Researcher: The target is a bacterial toxin: MSYRLSSKAEDDIIAIFIEDAREFGIKQAQKYHSLLSDVLDLLDKNLKLAQQRFEINPPVRIYPFQAHLIIYLIDTSNNILIVRVRPQREDWVNN

The starting nanobody, numbered sequentially along its chain, is: QVQLQESGGGLVQPGGSLRLSCAASGTSFSSLLNGWYRQAPGKERELVASITRADITLYAESVEGRFTISRDNVKNTLYLQMNSLKPEDTAMYYCRDFFSKSWGQGTQVTVSS

In silico complex, binder last:
Amino acid sequence: MSYRLSSKAEDDIIAIFIEDAREFGIKQAQKYHSLLSDVLDLLDKNLKLAQQRFEINPPVRIYPFQAHLIIYLIDTSNNILIVRVRPQREDWVNN
Amino acid sequence: QVQLQESGGGLVQPGGSLRLSCAASGTSFSSLLNGWYRQAPGKERELVASITRADITLYAESVEGRFTISRDNVKNTLYLQMNSLKPEDTAMYYCRDFFSKSWGQGTQVTVSS
Repeated sequence: MSYRLSSKAEDDIIAIFIEDAREFGIKQAQKYHSLLSDVLDLLDKNLKLAQQRFEINPPVRIYPFQAHLIIYLIDTSNNILIVRVRPQREDWVNN
Repeated sequence: QVQLQESGGGLVQPGGSLRLSCAASGTSFSSLLNGWYRQAPGKERELVASITRADITLYAESVEGRFTISRDNVKNTLYLQMNSLKPEDTAMYYCRDFFSKSWGQGTQVTVSS
């Protein structure tokens, strides 16, 4: 595994799974998680797929995935750190 | 990395019970989402039960009411209590951390009359 998840990103992904499982059942939640994992692997193979957003401090890259935004940065070893996975309508920029 | 070892599988008659165990080393279960998966021959692996670090449990519809997932953070062990077993429950069972990409050897559960 060449990408890492922050503790907050792990919590974000777990919360998504619980919400999907409660609303649509565990099988659908597992499918969504599998698709999310595939996108993270895609980003890991294509580090600059999303543009860097310099209006955010520290600068991050934002990749949309279904109802969520994957927020990541590339560390000095050319490895991806997934910082957050947030709903698209949430104003995460302002904290 | 968590190193996981599944055990407790076997051959059992329909209606019987088994308790699967998953021993962890290298790190604690309490900090991660953990689950039990199963794979029957020719089928995809499916998640059957999971437990969050806050002890929220989730179950596949096919096993709800029959299976119980639990965690012992002192022994660093994840359990799956399997009651009222059916032939459809026959599969290789795996435990895994939710974010891990690797699988262990698993433990075989066979439910046969």

Modeller: Every structure and every gain, loss or neutral effect here is a computed estimate, not a measurement.

Researcher: What does Ala54→Gly + Phe99→Trp do to the nanobody?

Modeller: It is predicted to bind more tightly and becomes the incumbent. In CDR3, Phe99 lies against the toxin's Leu5, Glu10, Ile13 and Ile14. The larger tryptophan keeps Ile13, reaches His33, Leu36 and Ser37, and hydrogen-bonds to Tyr3, which a phenyl ring cannot do. Position 54 in CDR2 has no stable contact either way, so tryptophan is the likelier cause, though the two are not separated.

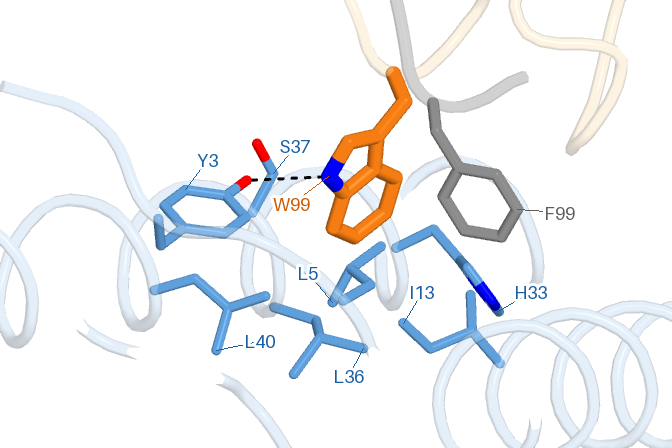
Phe99→Trp near the toxin's Tyr3, Ile13 and His33, with the old side chain gray, the new one orange and target residues blue. Each close-up shows one of several predicted models, with close polar atoms joined by dashes; the text follows the consensus of the predictions, so the two can differ.

Researcher: And Leu33→Met, in CDR1?

Modeller: The modelled interface is essentially unchanged, so the incumbent stays. Both side chains rest on the toxin's Phe17, and one medium-sized hydrophobic group seems to serve as well as the other.

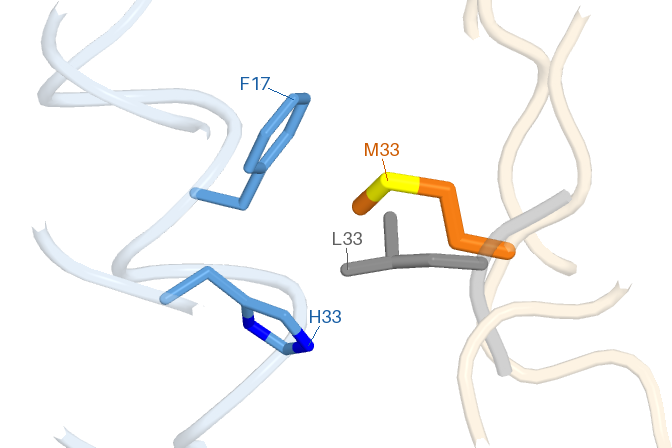
Leu33→Met beside the toxin's Phe17 and His33.

Researcher: How about Ser50→Gly + Phe98→Trp?

Modeller: This mutant is predicted to bind more weakly. Glycine removes CDR2 residue 50's contact with the toxin's Phe17, while tryptophan in CDR3 keeps the toxin's His33 and adds Ser37. The nanobody's Arg53 also stops packing against target Glu10. Either the lost packing or the extra bulk could be responsible.

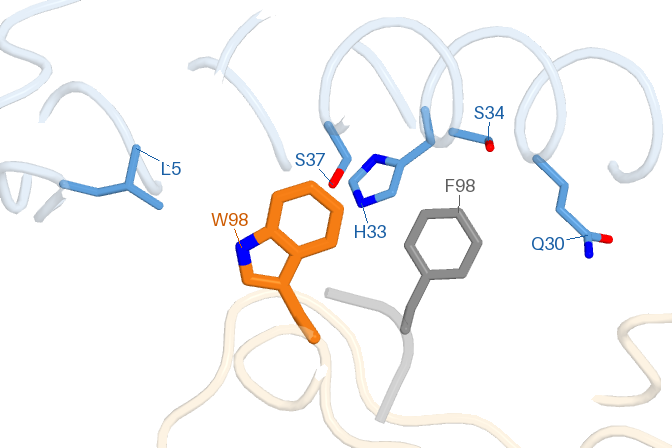
Phe98→Trp near the toxin's His33 and Ser37.

Researcher: What about Tyr59→Gln + Arg96→His?

Modeller: The modelled interface deteriorates. Position 59 in CDR2 only grazes the toxin's Ile26 before and after, and histidine in CDR3 loses arginine's faint contact with the toxin's Gln30. Such marginal contacts do not explain the decline.

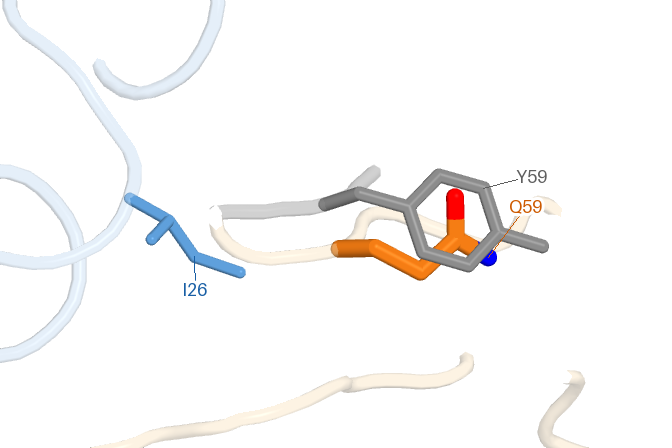
Tyr59→Gln beside the toxin's Ile26.

Researcher: What follows from Leu32→Phe + Leu33→Ser in CDR1?

Modeller: Weaker binding is predicted. Phenylalanine covers the toxin's Glu10 and Ile14 as leucine does, but the small, polar serine no longer reaches its Phe17. Uncovering that aromatic ring is a plausible cost, though the substitutions come together.

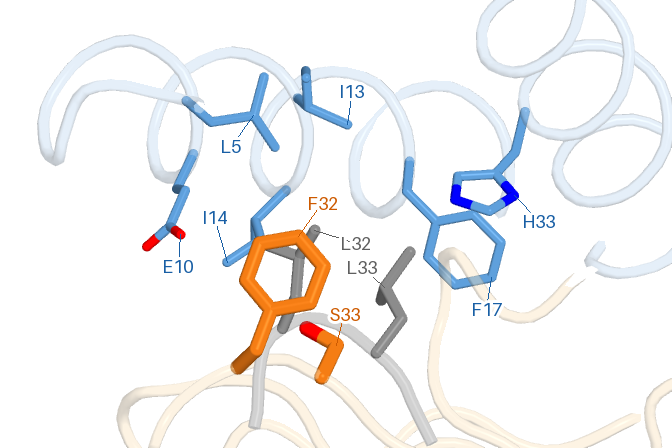
Leu32→Phe + Leu33→Ser near the toxin's Glu10, Ile14 and Phe17.

Researcher: And Ile56→Met + Lys101→Thr?

Modeller: The modelled interface deteriorates sharply, and the mutant cannot be placed reliably on the toxin. In the incumbent, CDR2's Ile56 touches target Ile18, while CDR3's Lys101 hydrogen-bonds to target Ser37 and forms salt bridges with Asp38 and Asp41. Short, uncharged threonine cannot make those bridges, so I suspect it more than the methionine.

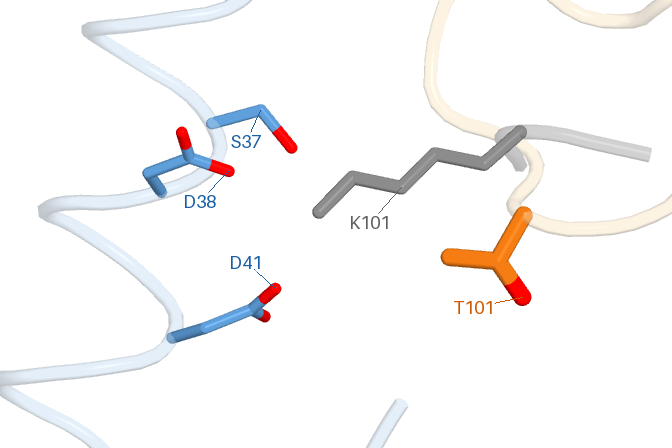
Lys101→Thr near the toxin's Ser37, Asp38 and Asp41.

Researcher: How does Leu32→Glu + Ser50→Ala fare?

Modeller: Predicted binding stays about level, and the incumbent remains. Glutamate gives up leucine's packing on the toxin's Glu10 and Ile14, while alanine keeps serine's contact with its Phe17. Leucine may contribute little here, or alanine may offset the loss.

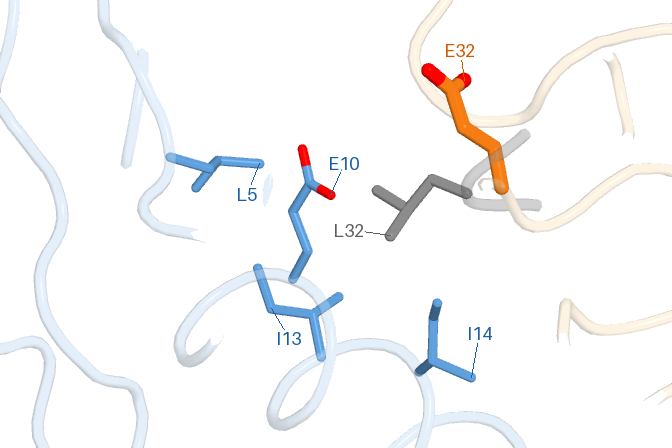
Leu32→Glu near the toxin's Glu10 and Ile14.

Researcher: What happens with Ile56→Gly + Phe98→Ser?

Modeller: The modelled interface holds steady, so neither is kept. Glycine loses the toxin's Ile18, but serine still touches its His33 and adds a hydrogen bond there. The nanobody's framework Tyr37 also gains a hydrogen bond to target Gln30. Gains and losses may cancel, and neither original side chain looks indispensable.

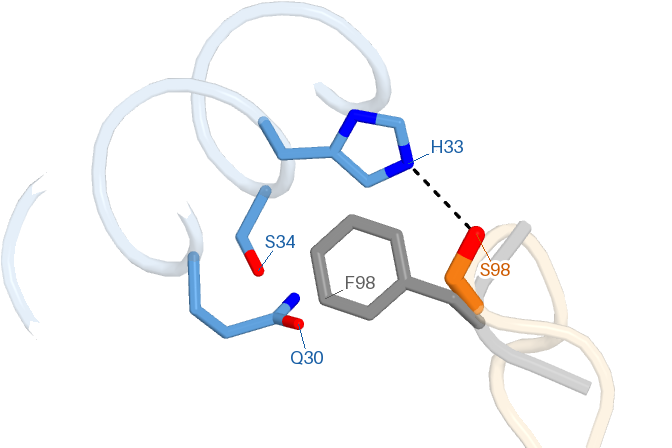
Phe98→Ser near the toxin's Gln30 and His33.

Researcher: And Arg53→His, in CDR2?

Modeller: It is predicted to bind more weakly. Arginine lies against the toxin's Glu10 and Ile14 and forms salt bridges with Glu10 and Asp11. Histidine, shorter and mostly neutral, only brushes Asp11 and Ile14. This acidic patch appears to need both reach and positive charge.

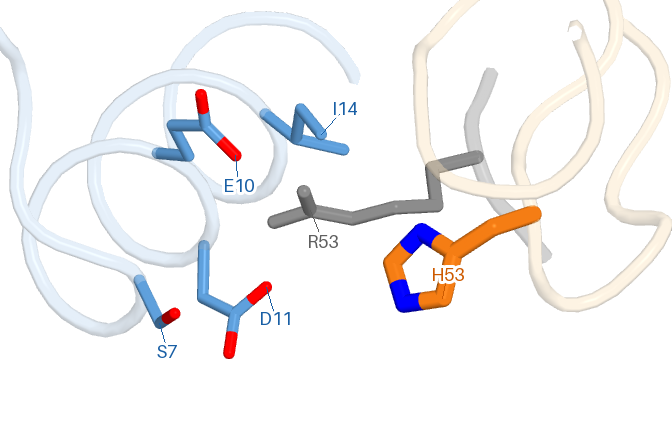
Arg53→His near the toxin's Glu10, Asp11 and Ile14.

Researcher: What does Phe98→Leu do?

Modeller: The modelled interface improves, making this the incumbent. Phenylalanine sits against the toxin's His33, whereas leucine settles on its Phe17, and the nanobody's Leu33 picks up His33. A smaller, branched hydrophobic side chain probably lets CDR3 and CDR1 fit this surface together more snugly.

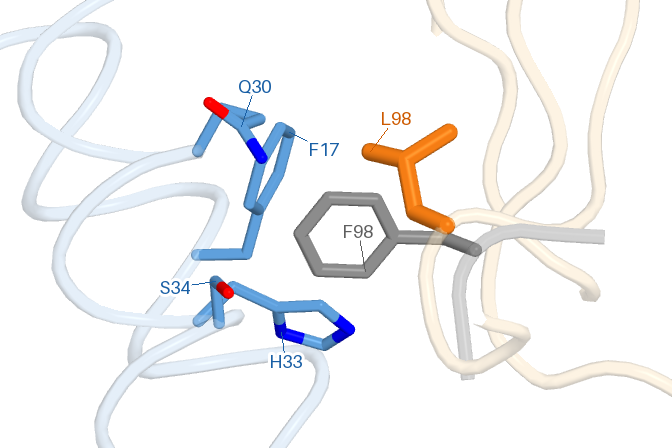
Phe98→Leu near the toxin's Phe17 and His33.

Researcher: How about Leu33→Glu + Trp99→Phe?

Modeller: Much weaker binding is predicted. Glutamate leaves the toxin's Phe17 and His33 for Ile14, bringing a charge to a hydrophobic surface. Phenylalanine returns to its starting contacts, giving up the hydrogen bond to target Tyr3 and the packing on His33, Leu36, Ser37 and Leu40. Both substitutions could contribute.

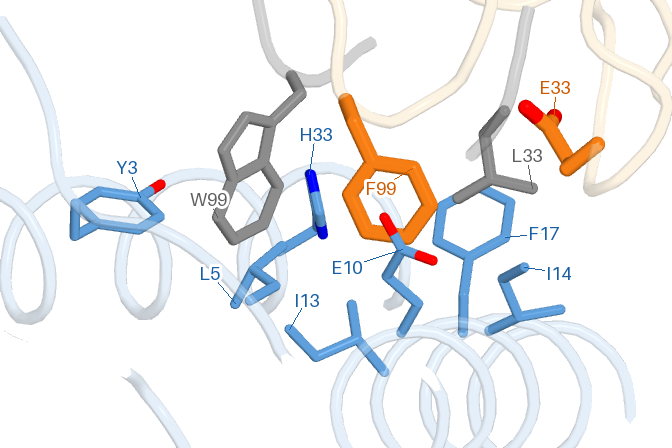
Leu33→Glu + Trp99→Phe near the toxin's Tyr3, Ile14, Phe17 and His33.

Researcher: And Leu32→Val + Leu58→Ser?

Modeller: The modelled interface deteriorates badly. Valine preserves the contacts with the toxin's Glu10 and Ile14. In CDR2, however, Leu58 covers target Phe17, Ile18 and Ala21, and serine touches only Ile26. Exposing that nonpolar stretch of helix is the likelier cause.

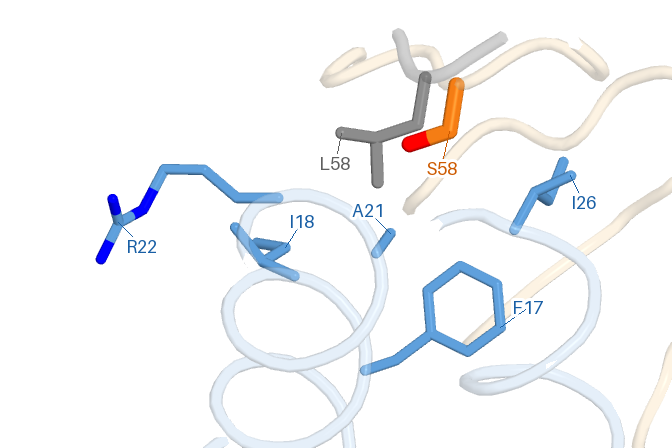
Leu58→Ser near the toxin's Phe17, Ile18, Ala21 and Ile26.

Researcher: What about Leu98→Phe + Lys101→His?

Modeller: This mutant is predicted to bind far more weakly. Phenylalanine keeps the toxin's Phe17 and adds Gln30, but undoes an earlier gain. Histidine hardly reaches target Ser37 and loses the salt bridges to Asp38 and Asp41. As with threonine, removing the long, positive side chain accompanies a large decline, though again alongside another substitution.

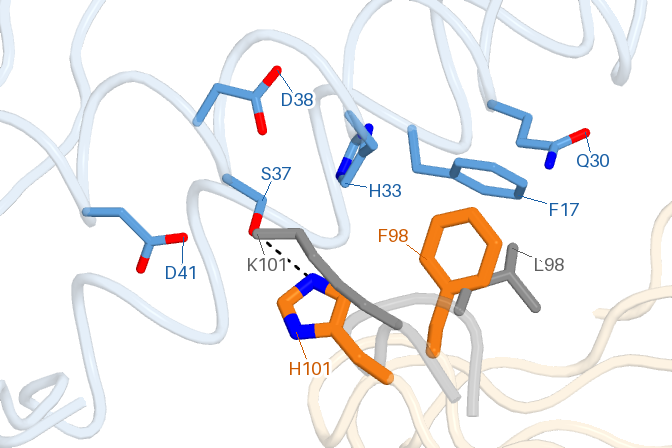
Leu98→Phe + Lys101→His near the toxin's Phe17, Ser37, Asp38 and Asp41.

Researcher: What comes of Leu32→Tyr + Leu33→Met?

Modeller: Tighter binding is predicted, and this mutant takes over as incumbent. Tyrosine keeps the packing on the toxin's Glu10 and Ile14 and adds a hydrogen bond to its His33. Methionine keeps Phe17 and trades His33 for Ile14. The nanobody's Arg53 also gains a hydrogen bond to the backbone of target Ser7. Methionine alone is neutral in an earlier incumbent, which hints at tyrosine's hydroxyl, although the pair may cooperate.

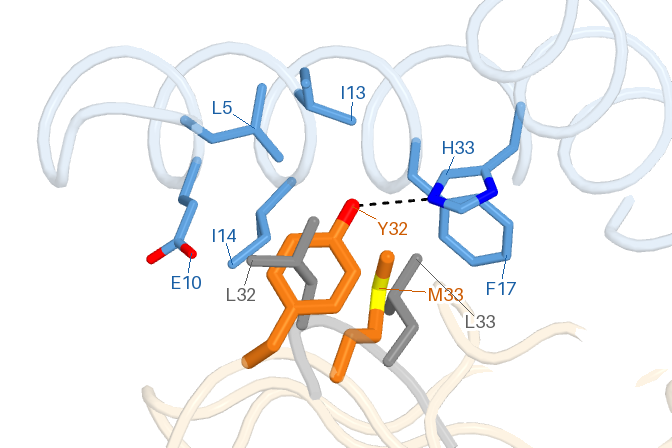
Leu32→Tyr + Leu33→Met near the toxin's Glu10, Ile14, Phe17 and His33.

Researcher: And Tyr32→His + Ser50→Thr?

Modeller: The modelled interface deteriorates. Threonine sits more firmly on the toxin's Phe17 than serine does, but histidine only skims Glu10, losing Ile14 and the hydrogen bond to His33. The shorter ring probably cannot span that distance. The nanobody's Trp99 also stops packing on target Tyr3 and Leu5, while gaining Leu36.

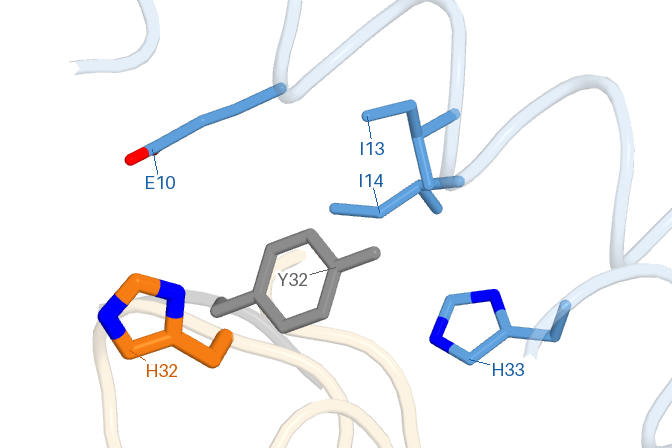
Tyr32→His near the toxin's Glu10, Ile14 and His33.

Researcher: What does Tyr32→Lys do?

Modeller: It is predicted to bind much more weakly. Despite the toxin's acidic Glu10 nearby, lysine finds no lasting partner, and the nanobody's Trp99 shifts as in the previous mutant. This single substitution suggests that a complementary charge cannot replace tyrosine's packing and hydrogen bond.

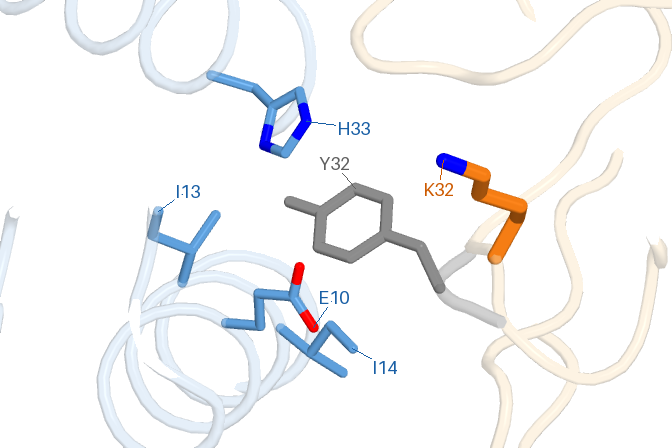
Tyr32→Lys near the toxin's Glu10, Ile14 and His33.

Researcher: How does Thr52→His + Leu58→Thr in CDR2 fare?

Modeller: The modelled interface deteriorates severely. Histidine keeps the toxin's Ile14 and Ile18 and adds Phe17, while the new threonine keeps Phe17 and Ala21 but loses Ile18. The nanobody's Tyr32 also loses its hydrogen bond to target His33. Crowding at 52 or thinner hydrophobic cover at 58 could be responsible, the latter echoing the serine mutant.

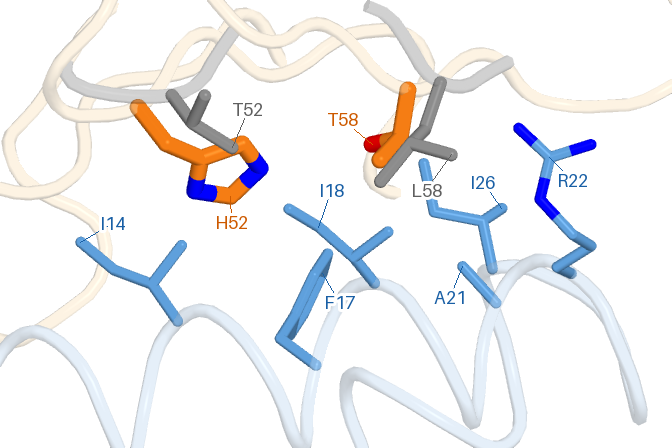
Thr52→His + Leu58→Thr near the toxin's Ile14, Phe17, Ile18 and Ala21.

Researcher: And Ser31→Tyr + Tyr32→Asp, in CDR1?

Modeller: Far weaker binding is predicted. Ser31 scarcely meets the toxin's Glu10, and tyrosine there packs on Leu5 and Glu10, but aspartate loses all of Tyr32's contacts. Hydrogen bonds from the nanobody's Tyr37 and Arg53 also disappear. A ring one position along apparently cannot stand in for Tyr32.

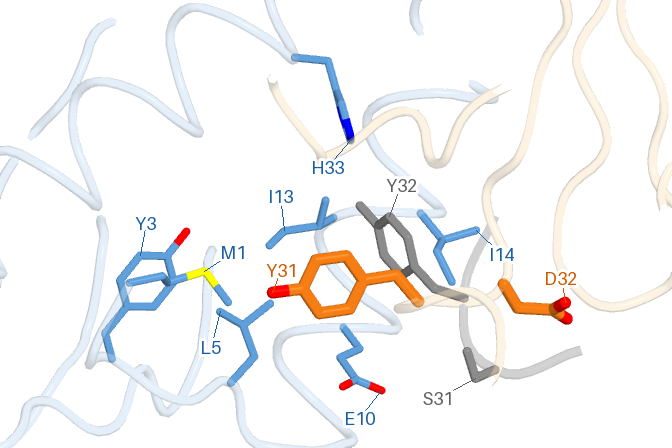
Ser31→Tyr + Tyr32→Asp near the toxin's Leu5, Glu10, Ile14 and His33.

Researcher: Which design is best overall?

Modeller: The one carrying Leu32→Tyr + Leu33→Met + Ala54→Gly + Phe98→Leu + Phe99→Trp. It has a confidently modelled interface and is predicted to bind far more tightly than the starting nanobody.

Its sequence is: QVQLQESGGGLVQPGGSLRLSCAASGTSFSSYMNGWYRQAPGKERELVASITRGDITLYAESVEGRFTISRDNVKNTLYLQMNSLKPEDTAMYYCRDLWSKSWGQGTQVTVSS

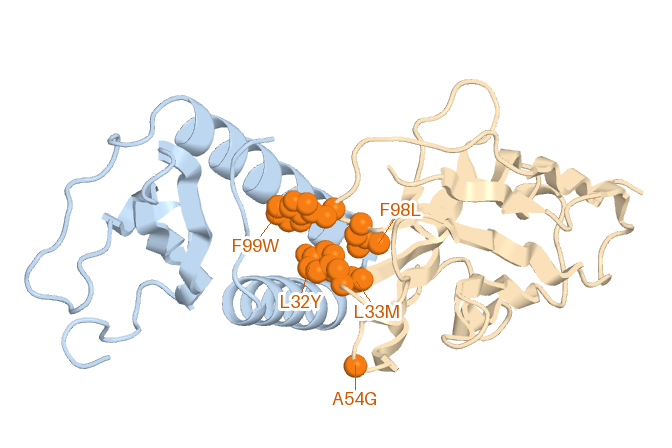
The final complex, with the toxin pale blue, the nanobody pale orange and side chains that differ from the start as orange spheres.

Researcher: What does this toxin want from a binder?

Modeller: The predictions favor hydrophobic cover over the toxin's Ile14, Phe17, Ile18 and Ala21, supplied by the nanobody's Met33, Leu58 and Leu98, with help from Thr52, Ile56 and framework Leu47. They also favor two aromatics that both pack and hydrogen-bond: Tyr32, bonding to target His33, and Trp99, bonding to target Tyr3. Long, positive side chains suit the acidic patches, with Arg53 facing the toxin's Glu10 and Asp11, and Lys101 facing its Asp41.

They disfavor replacing Tyr32 with histidine or a charged residue, putting serine or glutamate at 33, shrinking Leu58 to a polar residue, using a bulky ring instead of Leu98, and removing the charge at 53 or 101. The cautions for 33, 58 and 101 rest on paired substitutions and are less certain.